User: The target is a bacterial tetratricopeptide repeat protein, and the binder is a 64-residue minibinder.

Target sequence: MTRIGQTRMLLHGGDREEARNRFGELWQRLAVDGAPLHRCTLAHYMADAQDDPYDELAWDLRALTAAEGSEGRGDAALRALYPSLHLNLAADYVKLRRPDAARVHLDRARAASHALHDDGYGNGVRAAIARLTERLGTQ

Starting binder: MSRKERLIKEAEELAEKMSPEQAKIFRNKFNRRLKEVEEAGGSEEALDILEDFLNVQKEDVKNQ

In silico complex, binder last:
């Protein structure tokens, strides 16, 4: 946890390559025994550290994969991330000019939106889903 | 051989490169996504997403 926080600070300080290296080391350690929320969070931060949209997609897929299979275990924090996990994937597919795949994930984000709390984070995710829906609605 | 059948074969080949514990987890997650493809009628966009998942898993095996 503290190492993830320290590495996140490197990313915000603009040292993206060092952040990617440190996140990669942490990912290796979490591969077998890491809690799903920790692996999901780490993969999301790694996606934010990427400059290449293909690499960003790959890390957002890893984040979703880390979360899968745990949503039925009553982990409310993890369930609340599902809309944003799918929203991030939809946005990645838009960047890669793959709108049909983007719509699949956008639909999943919308279907999962009931897990969002009525707070600043949840309202932000709802607004982002609505904006992307409008952007893709010409199809 | 259909695109779906090819992806299943590739997933099986990839699982052979994993530890037994990792392979069990991988197969469970792959089969879950395969069910989603089938529920979507085998659409090309659903298969694209399954293939992207598989390609990411291949990279993880290569780098571990």
């Amino acid at each position: 946890m503290t190492r993830i926080g320290q590495t996140r600070m490197l990313l915000h300080g603009g040292d993206r390559e060092e952040a990617r290296n440190r996140f990669g080391e942490l990912w290796q350690r979490l591969a077998v025994d890491g809690a799903p929320l920790h692996r999901c969070t780490l993969a999301h931060y790694m996606a934010d550290a990427q400059d290449d949209p293909y690499d960003e997609l790959a890390w957002d897929l890893r984040a979703l994969t880390a979360a899968e299979g745990s949503e039925g275990r009553g982990d409310a924090a993890l369930r609340a991330l599902y809309p944003s996990l799918h929203l991030n994937l939809a946005a990645d597919y838009v960047k890669l000019r793959r709108p049909d795949a983007a719509r699949v994930h956008l639909d999943r984000a919308r279907a999962a939106s009931h897990a969002l709390h009525d707070d600043g984070y949840g309202n932000g995710v709802r607004a982002a889903i609505a904006r992307l829906t409008e952007r893709l609605g010409t199809q | 051989m259909s695109r779906k059948e090819r992806l299943i074969k590739e997933a099986e080949e990839l699982a052979e490169k994993m530890s037994p514990e990792q392979a069990k987890i991988f197969r469970n997650k792959f089969n879950r996504r395969l069910k989603e493809v089938e529920e979507a009628g085998g659409s090309e966009e659903a298969l694209d997403i399954l293939e992207d998942f598989l390609n990411v898993q291949k990279e993880d095996v290569k780098n571990q």

What is the site like?

Expert: It is mostly helical. The target's Thr65, Glu68 and Glu71 face the binder's second helix, as does Arg108. The third helix covers a largely nonpolar patch of target Tyr93, Ala101, Val104 and His105, with Arg62, Arg98 and Asp100 nearby. Every structure and outcome here is computed, and none is measured in an experiment.

User: The first round is I25E/L34V, in the second helix. Neither old residue touches the target consistently. What happens?

Expert: Predicted binding is improved, and this becomes the working design. Binder Glu25 grazes target Arg39, Val34 makes no lasting contact, and binder Lys29 now rests against target Glu68. An acid near an arginine may help, but neither edit is isolated.

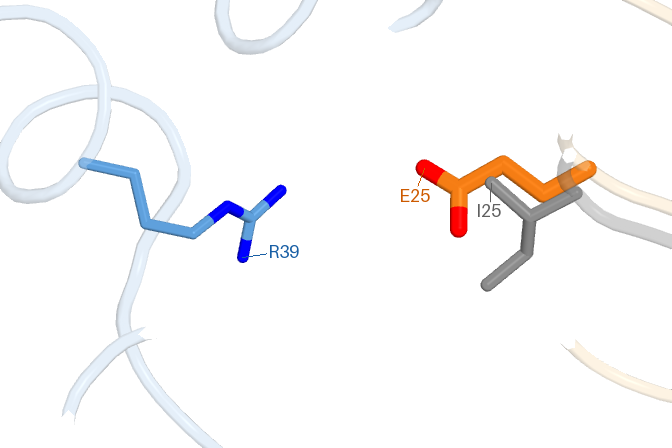
I25E near target Arg39, with the old side chain gray, the new one orange and target residues blue. In every panel, a dashed line is a polar contact in that particular model; the description keeps to bonds found in a majority of the models.

User: What about R33S/E59L? Binder Arg33 hydrogen-bonds to target Thr65 and forms a salt bridge with Glu68, while binder Glu59 pairs with target Arg62.

Expert: Predicted affinity falls sharply, and the binder has no reliable placement. Removing a charge pair from each binding helix probably costs too much.

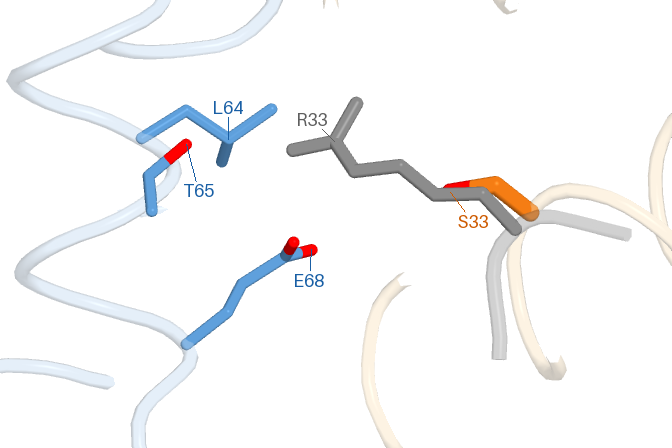
R33S with target Leu64, Thr65 and Glu68.

User: Next is K29I/R33Y/Q57Y/D60E. Binder Lys29 and Arg33 engage target Thr65 and Glu68, Gln57 brushes Thr65, and Asp60 pairs with target Arg62.

Expert: It comes out far behind in the prediction, with no dependable binding arrangement. Losing positive charge beside target Glu68 is one plausible cause among the four edits.

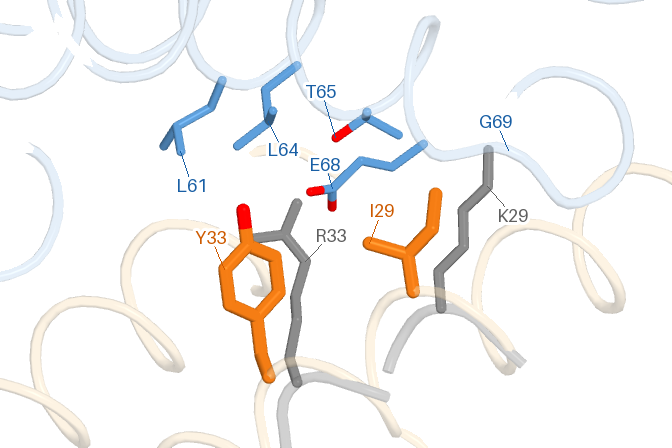
K29I and R33Y with target Leu61, Leu64, Thr65, Glu68 and Gly69.

User: And E59D/D60E? Both binder acids form salt bridges with target Arg62.

Expert: Predicted binding is greatly reduced, and the complex becomes uncertain. The charges are preserved, so the reach of each side chain may matter.

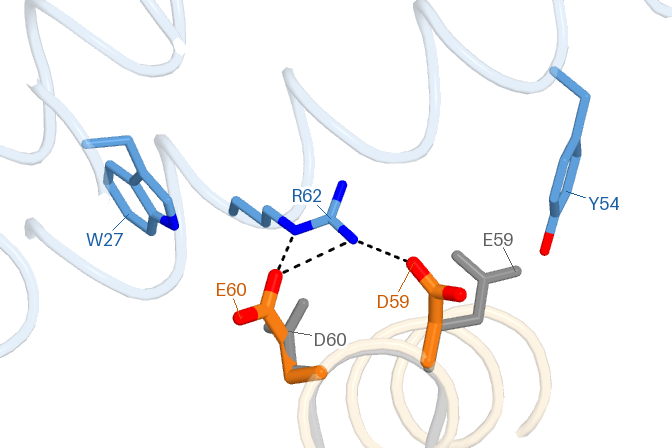
E59D and D60E with target Trp27, Tyr54 and Arg62.

User: How does R32K/E36R/D48K/I49K fare? Binder Arg32 pairs with target Glu71 and Glu36 with target Arg108. Binder Asp48 skims target Arg98, and Ile49 sits on the nonpolar patch.

Expert: Predicted affinity is far lower, without a credible docked structure. Positive charges would now face target arginines, and another would lie on the patch. Any of these could be responsible.

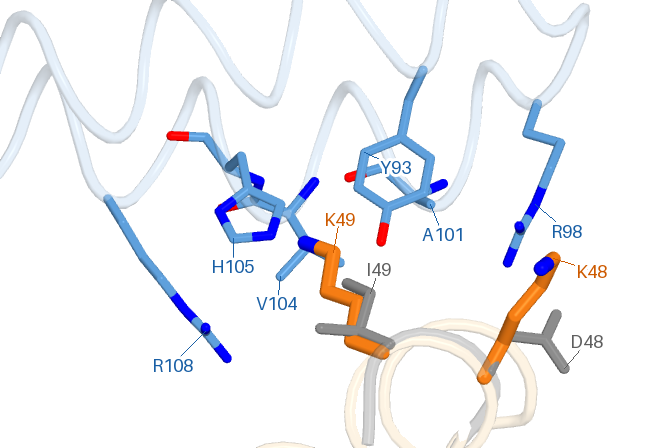
I49K and D48K, overlaid on the earlier design's pose, with target Tyr93, Arg98, Ala101, Val104, His105 and Arg108.

User: Consider R27K/R32Q/E45A/E59K. Binder Arg27 has no regular partner, while Arg32 and Glu59 pair with target Glu71 and Arg62. Binder Glu45 lies against target Val104 and the like-charged Asp100.

Expert: Predicted binding is essentially unchanged, so the working design stays. Binder Gln32 and Lys59 only graze target Glu68 and Arg62, Ala45 touches target Asp100, and Lys27 remains free. Binder Lys29 also leaves Glu68. Relief of repulsion at position 45 may offset the lost salt bridges, or those bridges may contribute little.

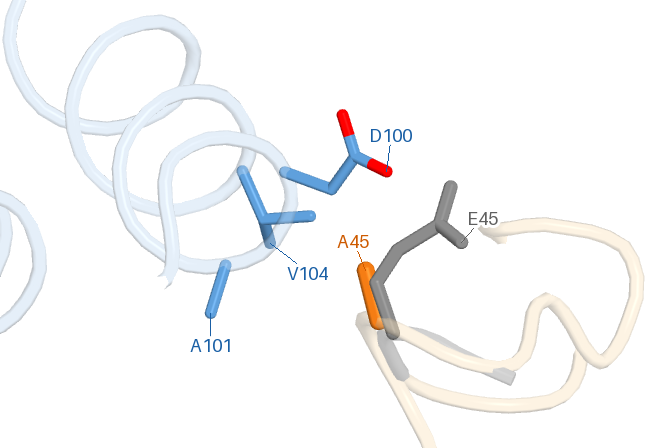
E45A with target Asp100, Ala101 and Val104.

User: What does I49V do alone? Binder Ile49 nestles against target Tyr93, Ala101, Val104 and His105.

Expert: Predicted affinity rises, and the edit is carried forward. Valine keeps the same partners with one carbon fewer, perhaps letting the helix sit more comfortably. Elsewhere, binder Arg32 switches from target Glu71 to Glu68, and binder Arg33 loses its hydrogen bond to target Thr65.

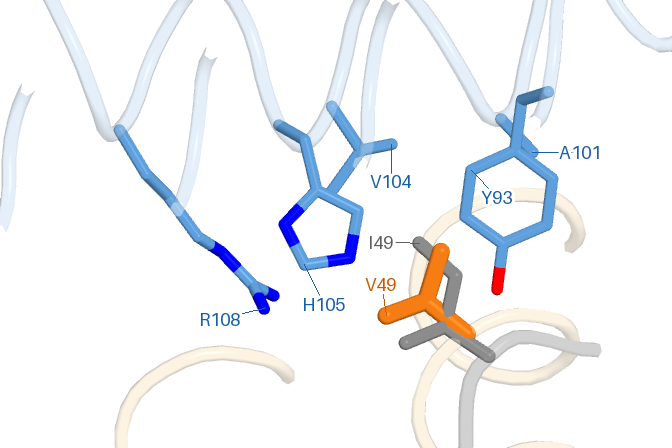
I49V with target Tyr93, Ala101, Val104, His105 and Arg108.

User: Now E16K/E21K/N28R/E45S. Binder Glu16 and Glu21 lack stable target contacts, Asn28 brushes target Ser70, and Glu45 still lies by target Asp100 and Val104.

Expert: This comes out ahead in the prediction, and all four edits join the working design. Binder Arg28 hydrogen-bonds to the backbone of target Glu68, Ser45 sits against target Asp100 without charge repulsion, and the new lysines have no steady partners. The added bond and the removed repulsion are both plausible contributors.

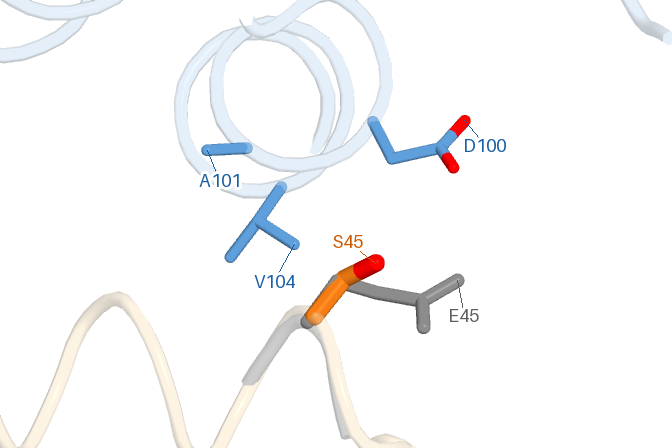
E45S with target Asp100, Ala101 and Val104.

User: What of E25S/R28K/D52F/Q57L? Binder Glu25 and Gln57 lightly touch target Gly69 and Thr65, and Arg28 has its backbone bond. Binder Asp52 hydrogen-bonds to target Tyr93 and pairs with Arg98.

Expert: Predicted affinity decreases steeply, and no binding mode is convincing. Phenylalanine can replace neither of Asp52's polar interactions, which makes it a suspect, though the other edits may contribute.

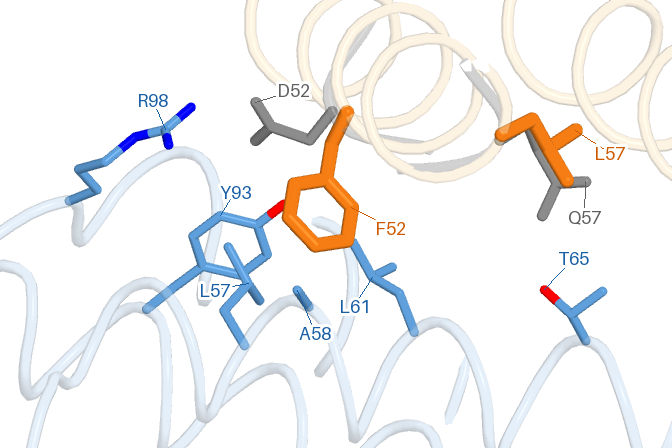
D52F and Q57L, overlaid on the earlier design's pose, with target Leu57, Ala58, Leu61, Thr65, Tyr93 and Arg98.

User: And S45I, where the binder's serine rests on target Asp100?

Expert: Predicted binding is severely reduced, with the binder's position left uncertain. A branched, nonpolar side chain probably fits poorly against that carboxylate.

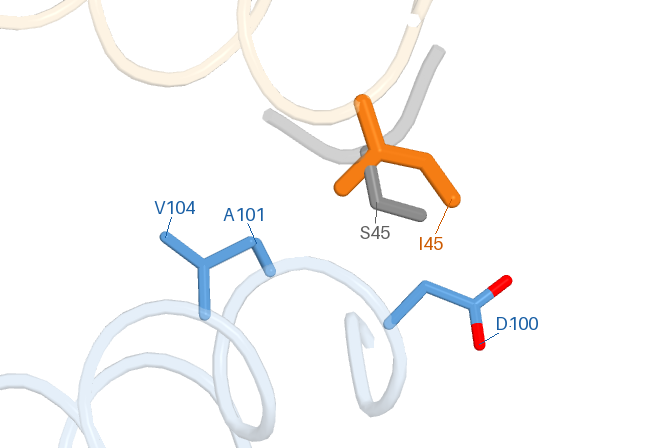
S45I with target Asp100, Ala101 and Val104.

User: How about F53L? Binder Phe53 lies against target Thr65.

Expert: Predicted affinity is lower. Leucine only grazes target Leu61 and Thr65, suggesting that the larger ring fills this space better.

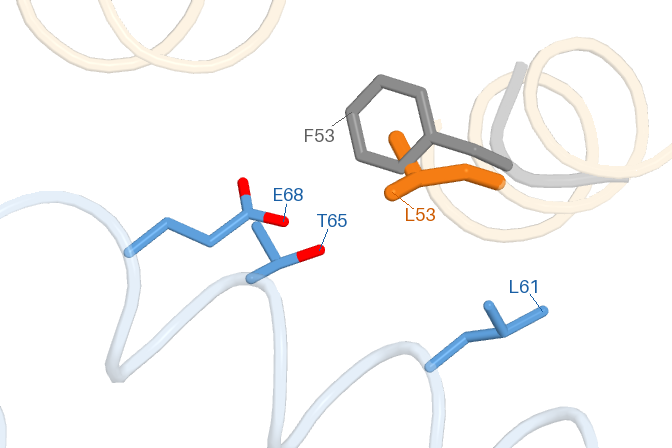
F53L with target Leu61, Thr65 and Glu68.

User: Then comes D48E/V56E. Binder Asp48 just reaches target Arg98, and Val56 sits against target Ala58 and Arg62.

Expert: The pair lands far behind in the prediction and yields no trustworthy complex. Despite the nearby arginine, glutamate at 56 may bury a charge where nonpolar packing is needed, though D48E is not tested separately.

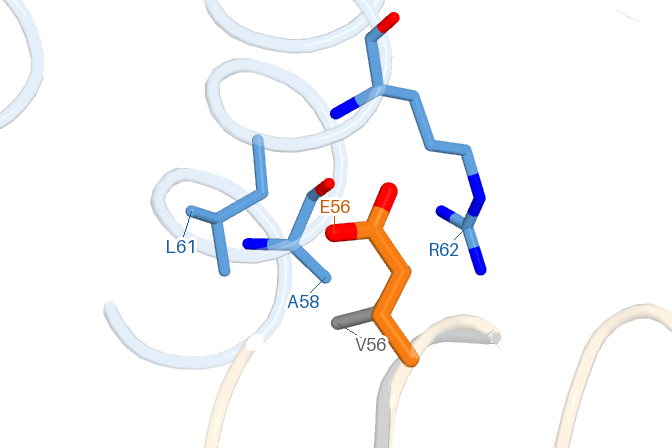
V56E, overlaid on the earlier design's pose, with target Ala58, Leu61 and Arg62.

User: What happens with K29L/S45Q? Binder Lys29 hydrogen-bonds to the backbone of target Thr65 and leans on Thr65 and Glu68. Binder Ser45 touches target Asp100.

Expert: Predicted affinity drops a long way. Binder Leu29 keeps contact with Glu68 but loses Thr65, while Gln45 still meets Asp100. Binder Glu25 gains hydrogen bonds to target Ser70, which evidently do not compensate. Either edit could drive the loss.

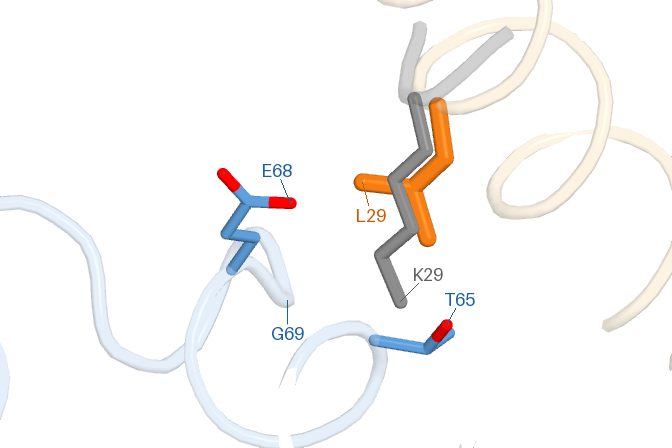
K29L with target Thr65, Glu68 and Gly69.

User: And V49L/Q57L? Binder Val49 occupies the patch around target Tyr93 and Val104, and binder Gln57 skims target Thr65.

Expert: Predicted binding is much reduced, with no well-defined placement. Leucine branches farther from the backbone than valine or isoleucine and may fit the patch poorly, but Q57L clouds that inference.

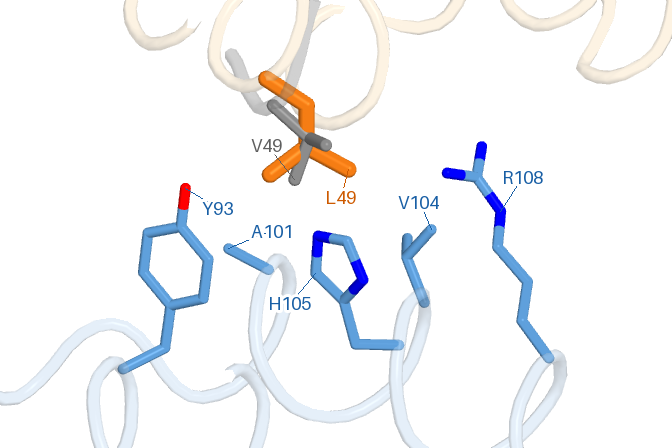
V49L with target Tyr93, Ala101, Val104, His105 and Arg108.

User: What does S45Q do by itself to the binder's contact with target Asp100?

Expert: Predicted affinity falls heavily, so this edit could account for the K29L/S45Q result. Glutamine still touches Asp100, while binder Asp60 loses its packing against target Arg62. The helix may shift, but the contacts don't explain so large a loss, and the similarly sized glutamate was tolerated earlier.

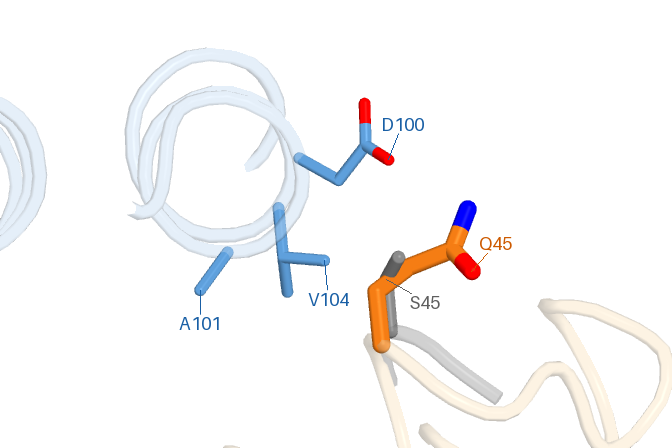
S45Q with target Asp100, Ala101 and Val104.

User: Take K29R/R33K/E36K/F53L. Binder Lys29 and Phe53 contact target Thr65, Lys29 and Arg33 meet target Glu68, and Glu36 pairs with target Arg108.

Expert: It comes out far behind in the prediction, and its docking is unresolved. F53L already lowers predicted affinity alone, and lysine at 36 probably adds repulsion from Arg108. The lysine and arginine swaps can't be judged separately.

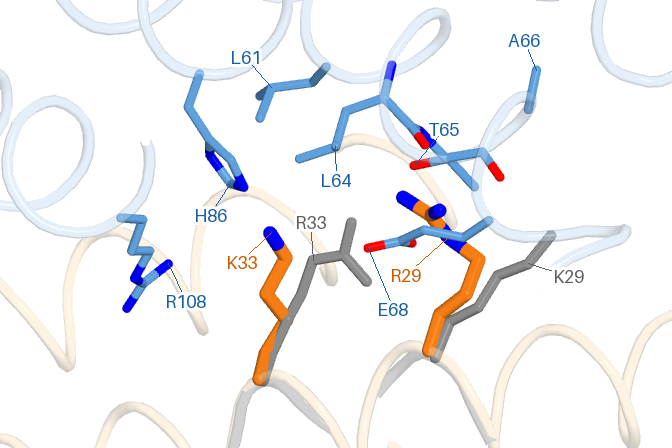
K29R and R33K, overlaid on the earlier design's pose, with target Leu61, Leu64, Thr65, Ala66, Glu68, His86 and Arg108.

User: What about K29L/Q57L? Both old binder residues touch target Thr65, Lys29 through a backbone hydrogen bond and Gln57 only faintly. Lys29 also meets target Glu68.

Expert: Predicted affinity is much lower. Binder Leu29 retains only the Glu68 contact, and binder Leu57 has no lasting partner. Losing the hold on Thr65 is a likely reason, though neither edit appears alone.

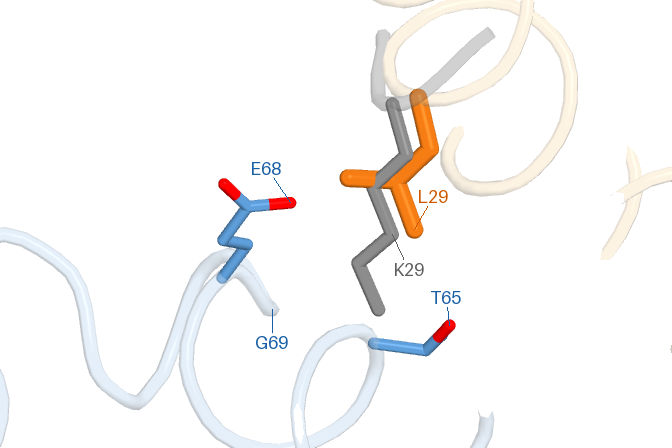
K29L with target Thr65, Glu68 and Gly69.

User: How does E36Y fare? Binder Glu36 both packs against target Arg108 and forms a salt bridge with it.

Expert: Predicted affinity decreases. Tyrosine keeps the packing but loses the salt bridge, which suggests that the negative charge matters.

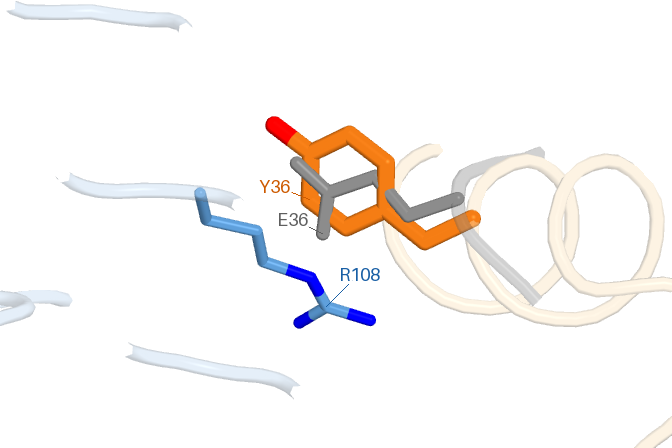
E36Y with target Arg108.

User: And D48N/V56T? Binder Asp48 brushes target Arg98, while Val56 rests on target Ala58 and Arg62.

Expert: Predicted binding is strongly reduced, and no placement is reliable. Threonine has nearly valine's shape, so its hydroxyl may be unwelcome there. However, both variants at 56 also change Asp48, which could matter more than its light contact suggests.

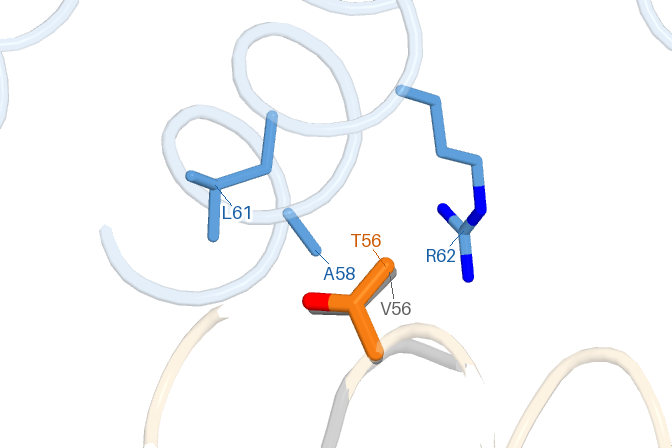
V56T, overlaid on the earlier design's pose, with target Ala58, Leu61 and Arg62.

User: Which design is best overall?

Expert: It is the working design carrying E16K/E21K/I25E/N28R/L34V/E45S/I49V. Its predicted affinity is far higher than the starting binder's, and its interface is modelled with confidence.

Final binder: MSRKERLIKEAEELAKKMSPKQAKEFRRKFNRRVKEVEEAGGSESALDVLEDFLNVQKEDVKNQ

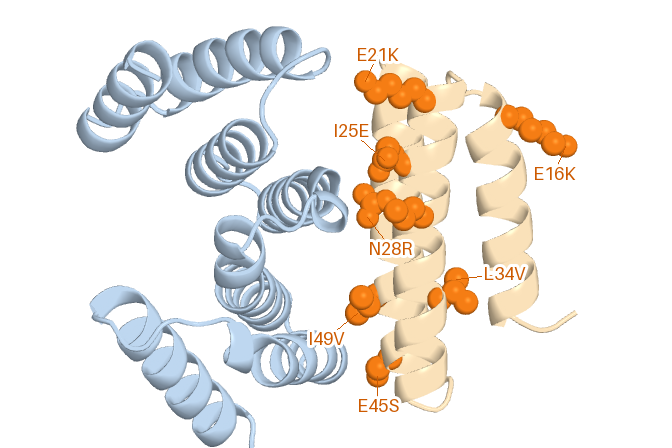
The whole final complex, with the target pale blue, the binder pale orange and side chains that differ from the start as orange spheres.

User: So what does this target want from a binder?

Expert: On the binder's second helix, the predictions favor basic residues around target Thr65 and Glu68. Binder Arg28 and Lys29 donate hydrogen bonds to the target backbone, while Arg32 and Arg33 pair with Glu68. Binder position 36 is best kept acidic for target Arg108.

On the third helix, they favor serine at 45 beside target Asp100, a compact valine at 49 on the nonpolar patch, and phenylalanine at 53 against target Thr65. They also support keeping binder Asp52 for target Tyr93 and Arg98, Val56 for target Ala58 and Arg62, and Glu59 and Asp60 for Arg62, although these are only changed in combinations and Glu59 can be lost in one without a net penalty.

The clearest things to avoid in the binder are isoleucine or glutamine at 45, leucine at 53 and tyrosine at 36. Combined edits also argue against stripping positive charge from 29 and 33, putting charged or polar groups at 49 or 56, and swapping the acids at 59 and 60.